Engineer: The target is large ribosomal subunit protein bL9 from Candidatus Pelagibacteraceae: MKVILLENIKKLGNVGQKVTVKDGFGRNYLIKKGKALLTTKENIAHYENRKKEIIKKNETEKNNALQVAEKLKGLKLNIKKEIMENGNLYGSVTIKEICSELQTSSNIEIKPEQIELNTNIKAKGEFKFKINLHANVQSEVLIEVSSKD

The starting antibody Fv, numbered sequentially along each chain, is: VH: DVQLQESGPSLVKPSQTLSLTCSVTGDEISNGQWSWIRKFPGNRLEYMGYVNGKGFPNYNPSLKSRISITRDTSKNQYYLDLNSVTTEDTATYYCANYDLEYWGQGTLVTVSA VL: DIVLTQSPATLSVTPGNSVSLSCRASQSVSSDLHWYQQKSHESPRLLIKYASERLSGIPSRFSGSGSGTDFTLSINSVETEDFGMYFCQQSRGLPLTFGGGTKLEIK

A model of the two together, with the target as the first chain:
Amino acid sequence: MKVILLENIKKLGNVGQKVTVKDGFGRNYLIKKGKALLTTKENIAHYENRKKEIIKKNETEKNNALQVAEKLKGLKLNIKKEIMENGNLYGSVTIKEICSELQTSSNIEIKPEQIELNTNIKAKGEFKFKINLHANVQSEVLIEVSSKD
Amino acid sequence: DVQLQESGPSLVKPSQTLSLTCSVTGDEISNGQWSWIRKFPGNRLEYMGYVNGKGFPNYNPSLKSRISITRDTSKNQYYLDLNSVTTEDTATYYCANYDLEYWGQGTLVTVSA
Amino acid sequence: DIVLTQSPATLSVTPGNSVSLSCRASQSVSSDLHWYQQKSHESPRLLIKYASERLSGIPSRFSGSGSGTDFTLSINSVETEDFGMYFCQQSRGLPLTFGGGTKLEIK
Repeated sequence: MKVILLENIKKLGNVGQKVTVKDGFGRNYLIKKGKALLTTKENIAHYENRKKEIIKKNETEKNNALQVAEKLKGLKLNIKKEIMENGNLYGSVTIKEICSELQTSSNIEIKPEQIELNTNIKAKGEFKFKINLHANVQSEVLIEVSSKD
Repeated sequence: DVQLQESGPSLVKPSQTLSLTCSVTGDEISNGQWSWIRKFPGNRLEYMGYVNGKGFPNYNPSLKSRISITRDTSKNQYYLDLNSVTTEDTATYYCANYDLEYWGQGTLVTVSA
Repeated sequence: DIVLTQSPATLSVTPGNSVSLSCRASQSVSSDLHWYQQKSHESPRLLIKYASERLSGIPSRFSGSGSGTDFTLSINSVETEDFGMYFCQQSRGLPLTFGGGTKLEIK
């Protein structure tokens, strides 16, 4: 299907671009979540009437994301967990715990869907995760998992 | 666990504007696309249009000059205005998400002198 | 607009028997065809999406089939709770459109 983007979408395009996507992705992610419009004559006209406003809003959101990325630069989270004698956790570090620690220790509000955690953190040590702040703004953050005394 | 609920008058006079509110809970309307549908006497359903969370509407061409669908993200509500109503606009009005998976209870609006 | 024609308009059935409801589109909608049930004084209930995908909580006696222009909703061994209106709806093009409905009633 063809859609008009209403925001910058990573690896797909920028606001205002008409792109062709698979139907499932177009319906369930782009259109359903308000990130794009189906390319119709009426929707093109609506976009053109608001074009300047939409582009400005997207640039403002990007600049806000860059400011958050600067706060995250060099950040190392510390999470204390109960640890077995072999160094493994009884469970794992959850995305919810990471979000809570970002808020409490750094006063940075990050939603769970913004976290990219590629590995299941099941042991003490140092790990990395990524935070998606905007389509073209991503931060990498260190996390250290240590023992509760 | 999205829930939608219509509110507004049940009786409107001809030539006036029919105005309805849909209140949404369990999801943020800023991240979605939100529809109005009506059911006429005799069980005919008509899709009226939508507004998305960024305020972009799309209307059924049959209603184009009379319909407006808007939203207020701070109240998590979206609205239907149908201008210059006649008795032919008597119907049960539903709000729903774009995929029409979640529907309000419906509200009967009668247009009568 | 994409016109959906449902047949029959009324279908009388004895509980325990099986039925099929037809929906024909005026142009191809691929698999973008959905089925709803509406009982008296209730909102429409989505049964089948994308021609054949039954929603969670919908009894297995309901099934959908078809693609392109011709679609069928099948109800195996109709139960008394199944009586009511059935609508098809397409999502291939704007505006979204509904069929005229099939009334399922007790024989």

Analyst: All structures and binding outcomes here are computed predictions, not measurements.

Engineer: I'll use H: and L: for the binder's heavy and light chains, leaving target residues unprefixed. H:Asn58 hydrogen-bonds to Asn43. Should I prioritize H:Asn58Asp?

Analyst: No, deprioritize it; predicted binding falls. The variant has no reliable pose, so its contacts are unknown. Aspartate keeps the shape but adds a charge and cannot donate a side-chain hydrogen bond, which may suit Asn43 less well.

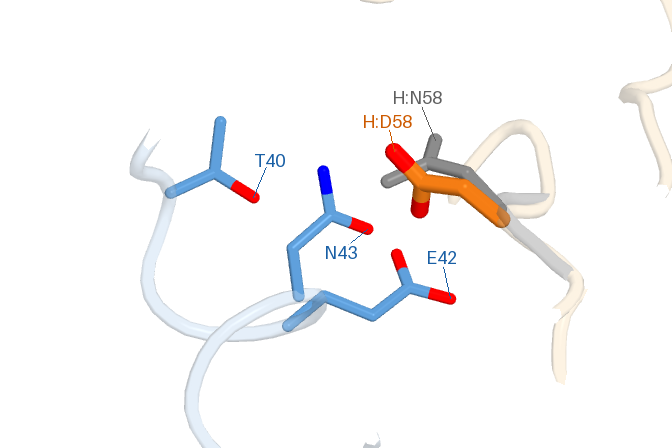
H:Asn58Asp overlaid on the starting pose near Thr40, Glu42 and Asn43, with the old side chain gray, the new one orange and target residues blue. Throughout, dashed lines are the polar contacts of just the one model drawn; the text goes by what most predictions agree on, which may be fewer bonds.

Engineer: Then the start remains our template, the best design so far. Is combining H:Gly32Ser, H:Asn58Ser, L:Tyr50Gly and L:Ser91Pro likely to be harmful? H:Gly32 grazes Lys32, Lys33 and Gly34, H:Asn58 bonds to Asn43, L:Tyr50 rests against Arg27, and L:Ser91 has no stable contact.

Analyst: Yes, it is predicted to be harmful, and no clear binding mode emerges. Removing the ring beside Arg27 or constraining a loop with proline could be responsible, but the four effects can't be separated.

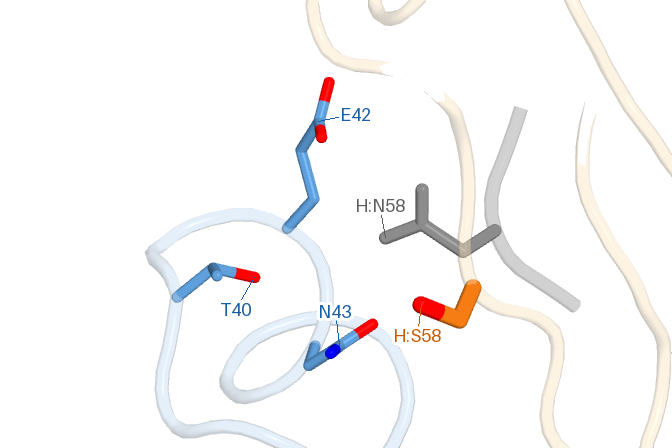
H:Asn58Ser with Thr40, Glu42 and Asn43.

Engineer: What would you expect from H:Tyr50Asp, H:Gly55Leu, H:Pro57Met and L:Ser91Thr? H:Tyr50 hydrogen-bonds to Asn43, H:Gly55 brushes Arg50, and H:Pro57 meets His46 through packing and a backbone hydrogen bond. L:Ser91 has no regular partner.

Analyst: Expect weaker binding, likely. The variant can't be placed with confidence. Three edits fall in CDR-H2, so together they may disturb its fit against the helical surface carrying Asn43, His46 and Arg50.

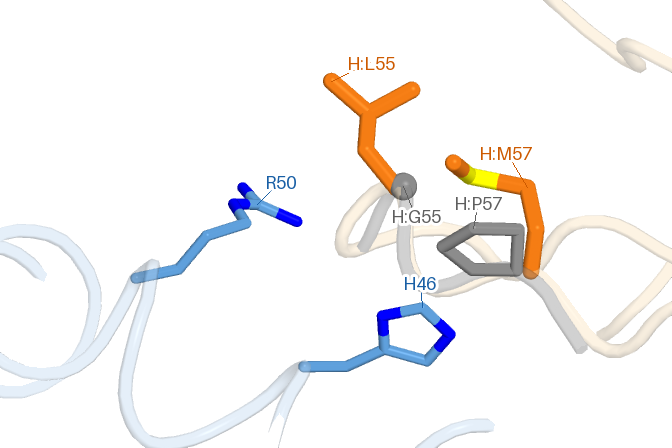
H:Pro57Met and H:Gly55Leu with His46 and Arg50.

Engineer: H:Phe56 nestles among Leu6, Leu37, His46, Tyr47, Arg50 and Ile54, and H:Tyr50 bonds to Asn43. L:Asp32 forms a salt bridge with Arg27, which L:Tyr50 also touches. True or false: a variant with H:Tyr50His, H:Phe56Met, L:Asp32Ala and L:Tyr50Phe would outperform the template.

Analyst: False, it is predicted to underperform, with no dependable pose. Flexible methionine may fill that largely hydrophobic pocket less well than a flat ring, and alanine cannot keep the salt bridge, though neither edit is seen alone.

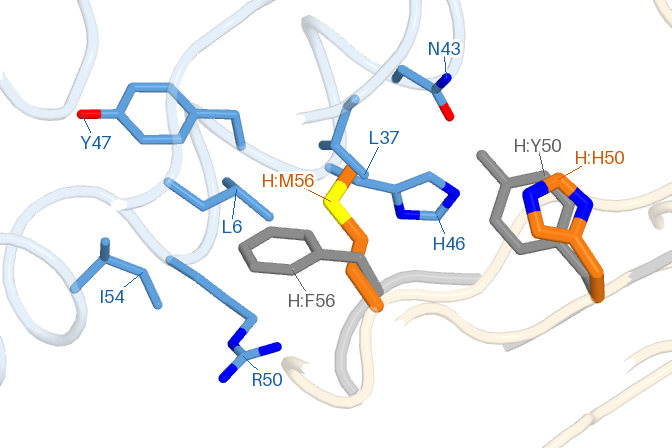
H:Phe56Met and H:Tyr50His overlaid on the template's pose, with Leu6, Leu37, Asn43, His46, Tyr47, Arg50 and Ile54.

Engineer: H:Lys54 lies against Leu6, forms a salt bridge with Glu7 and hydrogen-bonds through its backbone to Arg50. Should I prioritize H:Lys54Phe?

Analyst: No, modelled binding falls, and the new contacts are uncertain. Lysine offers both a hydrocarbon stem for Leu6 and a positive tip for Glu7. Phenylalanine supplies only the nonpolar part, which is probably insufficient here.

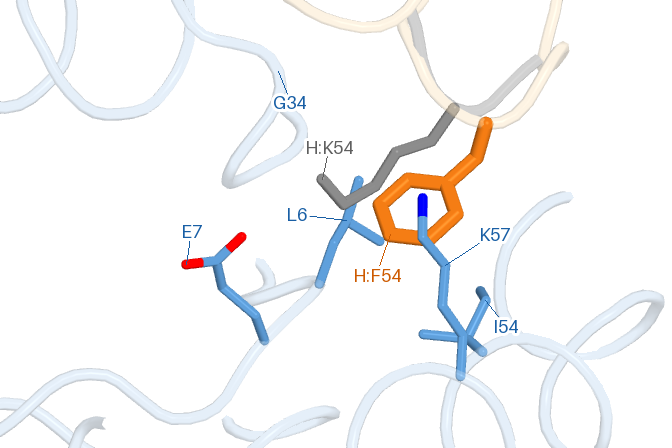
H:Lys54Phe with Leu6, Glu7, Gly34, Ile54 and Lys57.

Engineer: Are H:Gly32Pro, H:Gly55Ile, H:Tyr98His and L:Arg92Ala together likely to hurt? H:Gly32 skims Lys32 through Gly34, H:Gly55 skims Arg50, and H:Tyr98 leans on Ile31. L:Arg92 pairs with Asp23 but sits near the similarly charged Arg27.

Analyst: Yes, the prediction is weaker binding, without a settled pose. Possible causes include losing the Asp23 salt bridge, putting a more polar ring beside Ile31 and stiffening CDR-H1.

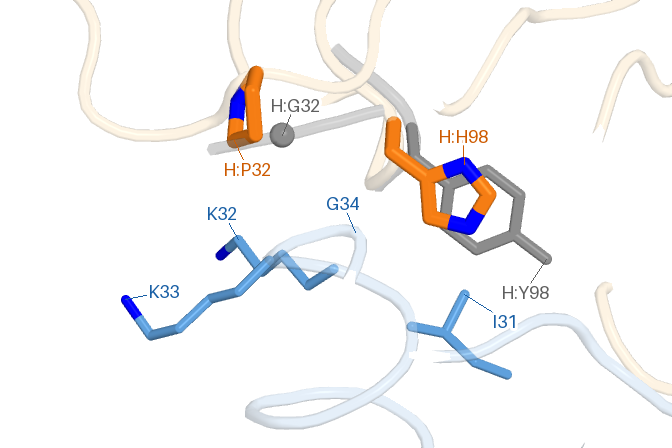
H:Tyr98His and H:Gly32Pro overlaid on the template's pose, with Ile31, Lys32, Lys33 and Gly34.

Engineer: What would you expect from H:Tyr98Gly alone, at that same contact with Ile31?

Analyst: Expect weaker binding. No trustworthy pose emerges, but glycine leaves no side chain to cover Ile31 and may loosen CDR-H3. That suggests the ring provides useful packing.

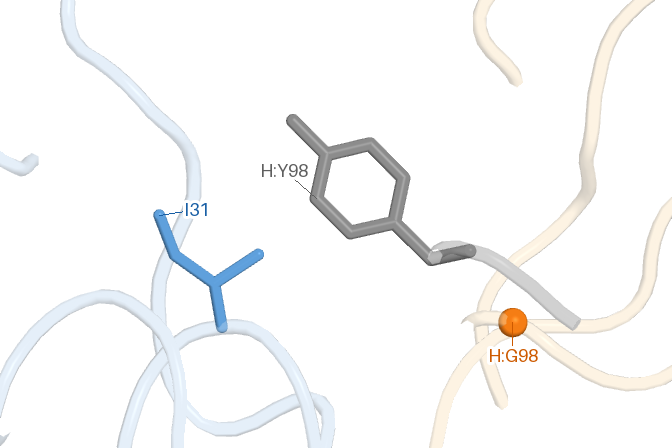
H:Tyr98Gly with Ile31.

Engineer: H:Gln33 lightly touches Ile31 and Lys32, and H:Gly55 brushes Arg50, while H:Glu28 and L:Ser30 have no consistent contacts. True or false: combining H:Glu28Leu, H:Gln33Thr, H:Gly55Gln and L:Ser30Arg would beat the template.

Analyst: True, by a wide predicted margin, so this becomes the template. H:Thr33 hydrogen-bonds to the backbones of Ile31 and Lys32, packs against Lys32 and adds a backbone-to-backbone bond with it. The H:Gln55 backbone bonds to Arg50, and L:Arg30 forms a salt bridge with Asp23. H:Leu28 has no steady partner.

Elsewhere, H:Asn52 now rests on Gly34 and L:Tyr50 hydrogen-bonds to Asn28, while H:Tyr50 and H:Asn58 lose their bonds to Asn43 and H:Pro57 stops packing against His46. The short threonine may let CDR-H1 approach the target's backbone while arginine adds a charge pair, but no single edit can take the credit.

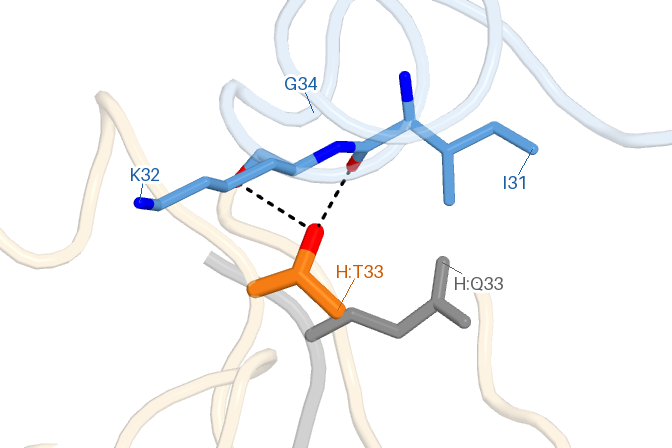
H:Gln33Thr with Ile31, Lys32 and Gly34.

Engineer: H:Asn31 just reaches Lys32 and Lys33. Should I prioritize H:Asn31Ser?

Analyst: No particular reason; predicted binding is about unchanged, and the template stays. Serine makes the same faint contacts, so either small polar residue seems to serve.

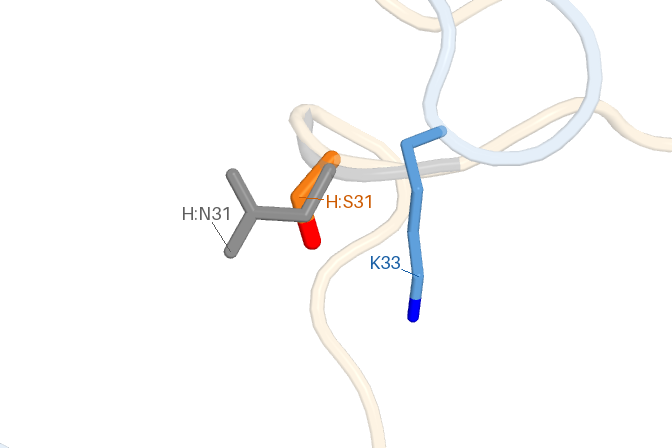
H:Asn31Ser with Lys33.

Engineer: Is combining H:Gly32Gln, H:Thr33Tyr, H:Lys54Tyr and L:Ser91Tyr likely to be harmful? H:Gly32 grazes Lys32 through Gly34, and H:Thr33 holds the backbones of Ile31 and Lys32. H:Lys54 now bonds to the Gly34 backbone besides meeting Leu6, Glu7 and Arg50, and L:Ser91 brushes Arg27.

Analyst: Yes, it is predicted to be very harmful, leaving no convincing pose. All four replacements are bulkier and may crowd the interface. They also remove threonine's closely placed hydroxyl and the charge that pairs with Glu7.

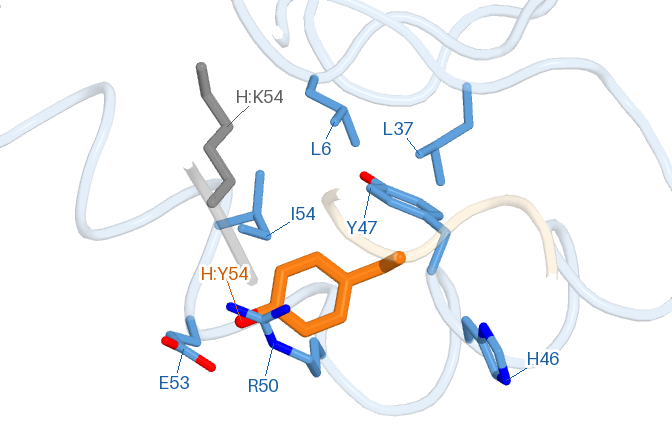
H:Lys54Tyr overlaid on the template's pose, with Leu6, Leu37, His46, Tyr47, Arg50, Glu53 and Ile54.

Engineer: What would you expect from H:Asn52Arg, H:Lys54Val, H:Tyr98Gln and L:Ser91Gln? H:Asn52 sits against Gly34, and H:Lys54 engages Leu6, Glu7, Gly34 and Arg50. H:Tyr98 covers Ile31 and Lys32, while L:Ser91 skims Arg27.

Analyst: Expect much weaker binding. The placement is unreliable, but valine cannot form the Glu7 salt bridge, glutamine lacks the ring, and arginine brings bulk and positive charge toward a lysine-rich stretch. Any of these could contribute.

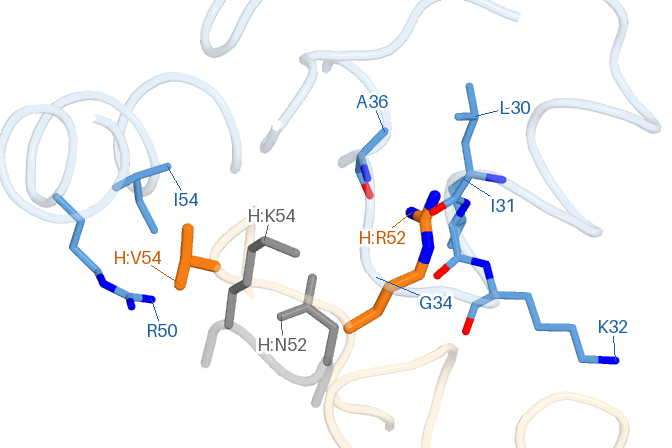
H:Lys54Val and H:Asn52Arg overlaid on the template's pose, with Leu30, Ile31, Lys32, Gly34, Ala36, Arg50 and Ile54.

Engineer: H:Ser30 makes glancing contact with Lys33. True or false: H:Ser30Leu would outperform the template.

Analyst: False, the two are predicted to roughly tie, so the template stays. Leucine also only grazes Lys33, and apparently finds little to bury its extra nonpolar surface against.

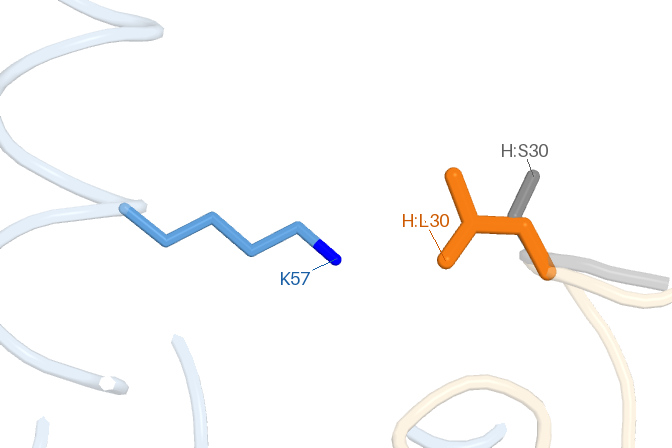
H:Ser30Leu with Lys57.

Engineer: H:Tyr98 lies against Ile31 and Lys32. Should I prioritize H:Tyr98Phe?

Analyst: Yes, prioritize it; predicted binding rises, and the edit joins the template. Phenylalanine keeps both contacts and also packs against Arg27. Given the loss with glycine, this site seems to favor a hydrophobic ring. Dropping the hydroxyl may spare the cost of pulling a polar group out of water.

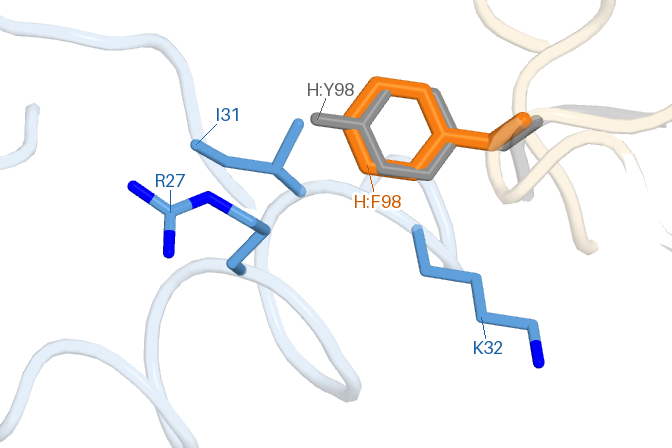
H:Tyr98Phe with Arg27, Ile31 and Lys32.

Engineer: Are H:Thr33Tyr, H:Phe56Met, L:Tyr50Leu and L:Arg92Tyr together likely to hurt? H:Thr33 bonds to Ile31 and Lys32, H:Phe56 fills the pocket around Leu37 and Tyr47, L:Tyr50 bonds to Asn28, and L:Arg92 pairs with Asp23.

Analyst: Yes, computed binding drops sharply, and the pose is unresolved. Leucine cannot keep the side-chain bond to Asn28, nor tyrosine the salt bridge. Both heavy-chain edits also appear in earlier weaker variants, but never alone, so their share is unclear.

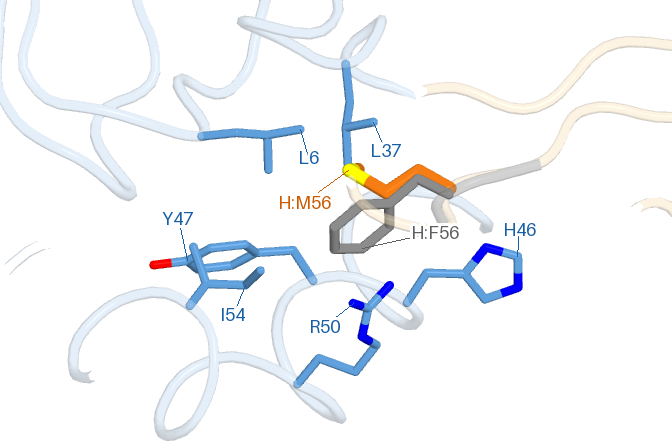
H:Phe56Met overlaid on the template's pose, with Leu6, Leu37, His46, Tyr47, Arg50 and Ile54.

Engineer: What would you expect from H:Gly32Tyr, H:Pro57Ser, H:Phe98His and L:Ser91Tyr? H:Phe98 presses on Arg27, Ile31 and Lys32. The other contacts are light: H:Gly32 with Lys32 through Gly34, H:Pro57 with Asn43, and L:Ser91 with Arg27.

Analyst: Expect far weaker binding, with no well-defined pose. Histidine may be too polar for the Ile31 patch, and two tyrosines may not fit where small residues sit.

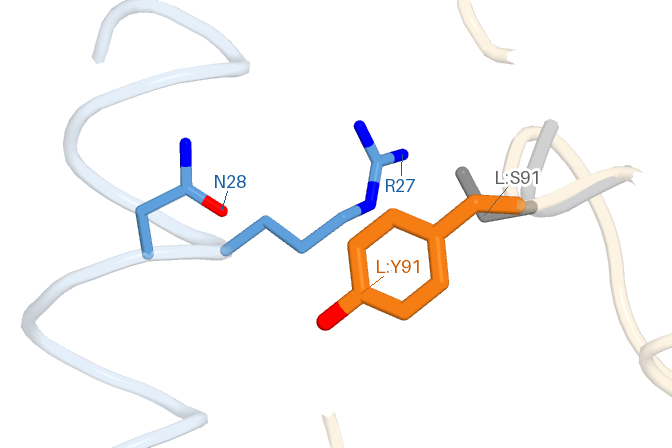
L:Ser91Tyr overlaid on the template's pose, with Arg27 and Asn28.

Engineer: H:Asn31 brushes Lys32 and Lys33, L:Ser91 brushes Arg27, and neither H:Ile29 nor L:Leu96 has a stable contact. True or false: combining H:Ile29Val, H:Asn31Ser, L:Ser91Val and L:Leu96Tyr would outperform the template.

Analyst: True, it is predicted to bind better, and all four edits carry forward. H:Ser31 and L:Val91 keep the same light contacts, L:Tyr96 just reaches Leu38, and H:Val29 has no steady partner. Elsewhere, H:Lys54 gains packing against Glu7, while L:Asp32 comes near the similarly charged Asp23. These small shifts don't clearly explain the gain.

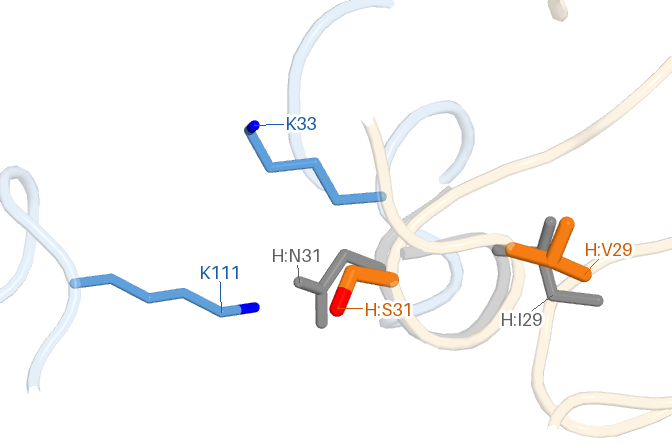
H:Asn31Ser and H:Ile29Val with Lys33 and Lys111.

Engineer: Which design is best overall?

Analyst: This latest template, which is predicted to bind far better than the start, with moderate confidence in its interface. It carries H:Glu28Leu, H:Ile29Val, H:Asn31Ser, H:Gln33Thr, H:Gly55Gln, H:Tyr98Phe, L:Ser30Arg, L:Ser91Val and L:Leu96Tyr.

Its sequence is: VH: DVQLQESGPSLVKPSQTLSLTCSVTGDLVSSGTWSWIRKFPGNRLEYMGYVNGKQFPNYNPSLKSRISITRDTSKNQYYLDLNSVTTEDTATYYCANFDLEYWGQGTLVTVSA VL: DIVLTQSPATLSVTPGNSVSLSCRASQSVRSDLHWYQQKSHESPRLLIKYASERLSGIPSRFSGSGSGTDFTLSINSVETEDFGMYFCQQVRGLPYTFGGGTKLEIK

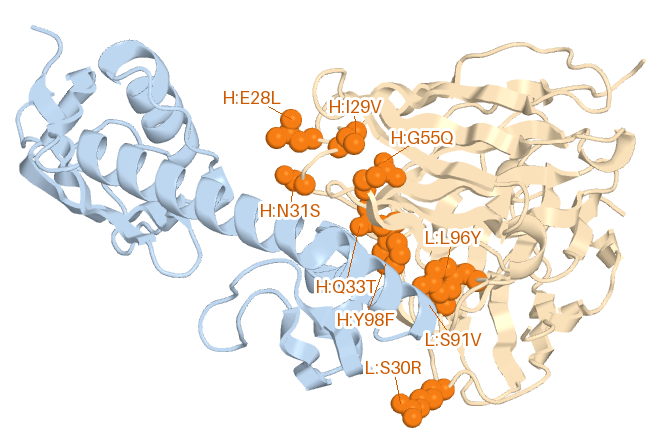
The whole final complex, with the target pale blue, the binder pale orange and side chains that differ from the start as orange spheres.

Engineer: What does this target want from a binder?

Analyst: The predictions favor a hydrophobic ring at H:98 against Ile31 and Lys32, lysine at H:54 spanning Leu6 and Glu7, and asparagine over aspartate at H:58. Single edits support all three. In the final model, H:Asn58 regains its bond to Asn43, while H:Phe98 no longer packs against Arg27.

Contacts and combined edits suggest the rest: a small hydrogen-bonding threonine at H:33 for the target's backbone, phenylalanine at H:56 for the hydrophobic pocket, and tyrosine at L:50 for Asn28. Complementary charges surround these, with L:Arg30 and L:Arg92 at Asp23, L:Asp32 at Arg27, H:Asp99 at Lys32 and the framework's H:Lys64 at Glu42.

The single edits at H:30 and H:31 make little predicted difference. The predictions argue against removing the H:98 ring or the H:54 charge and, less certainly because those edits come in groups, against bulky side chains at H:32, H:33 and L:91.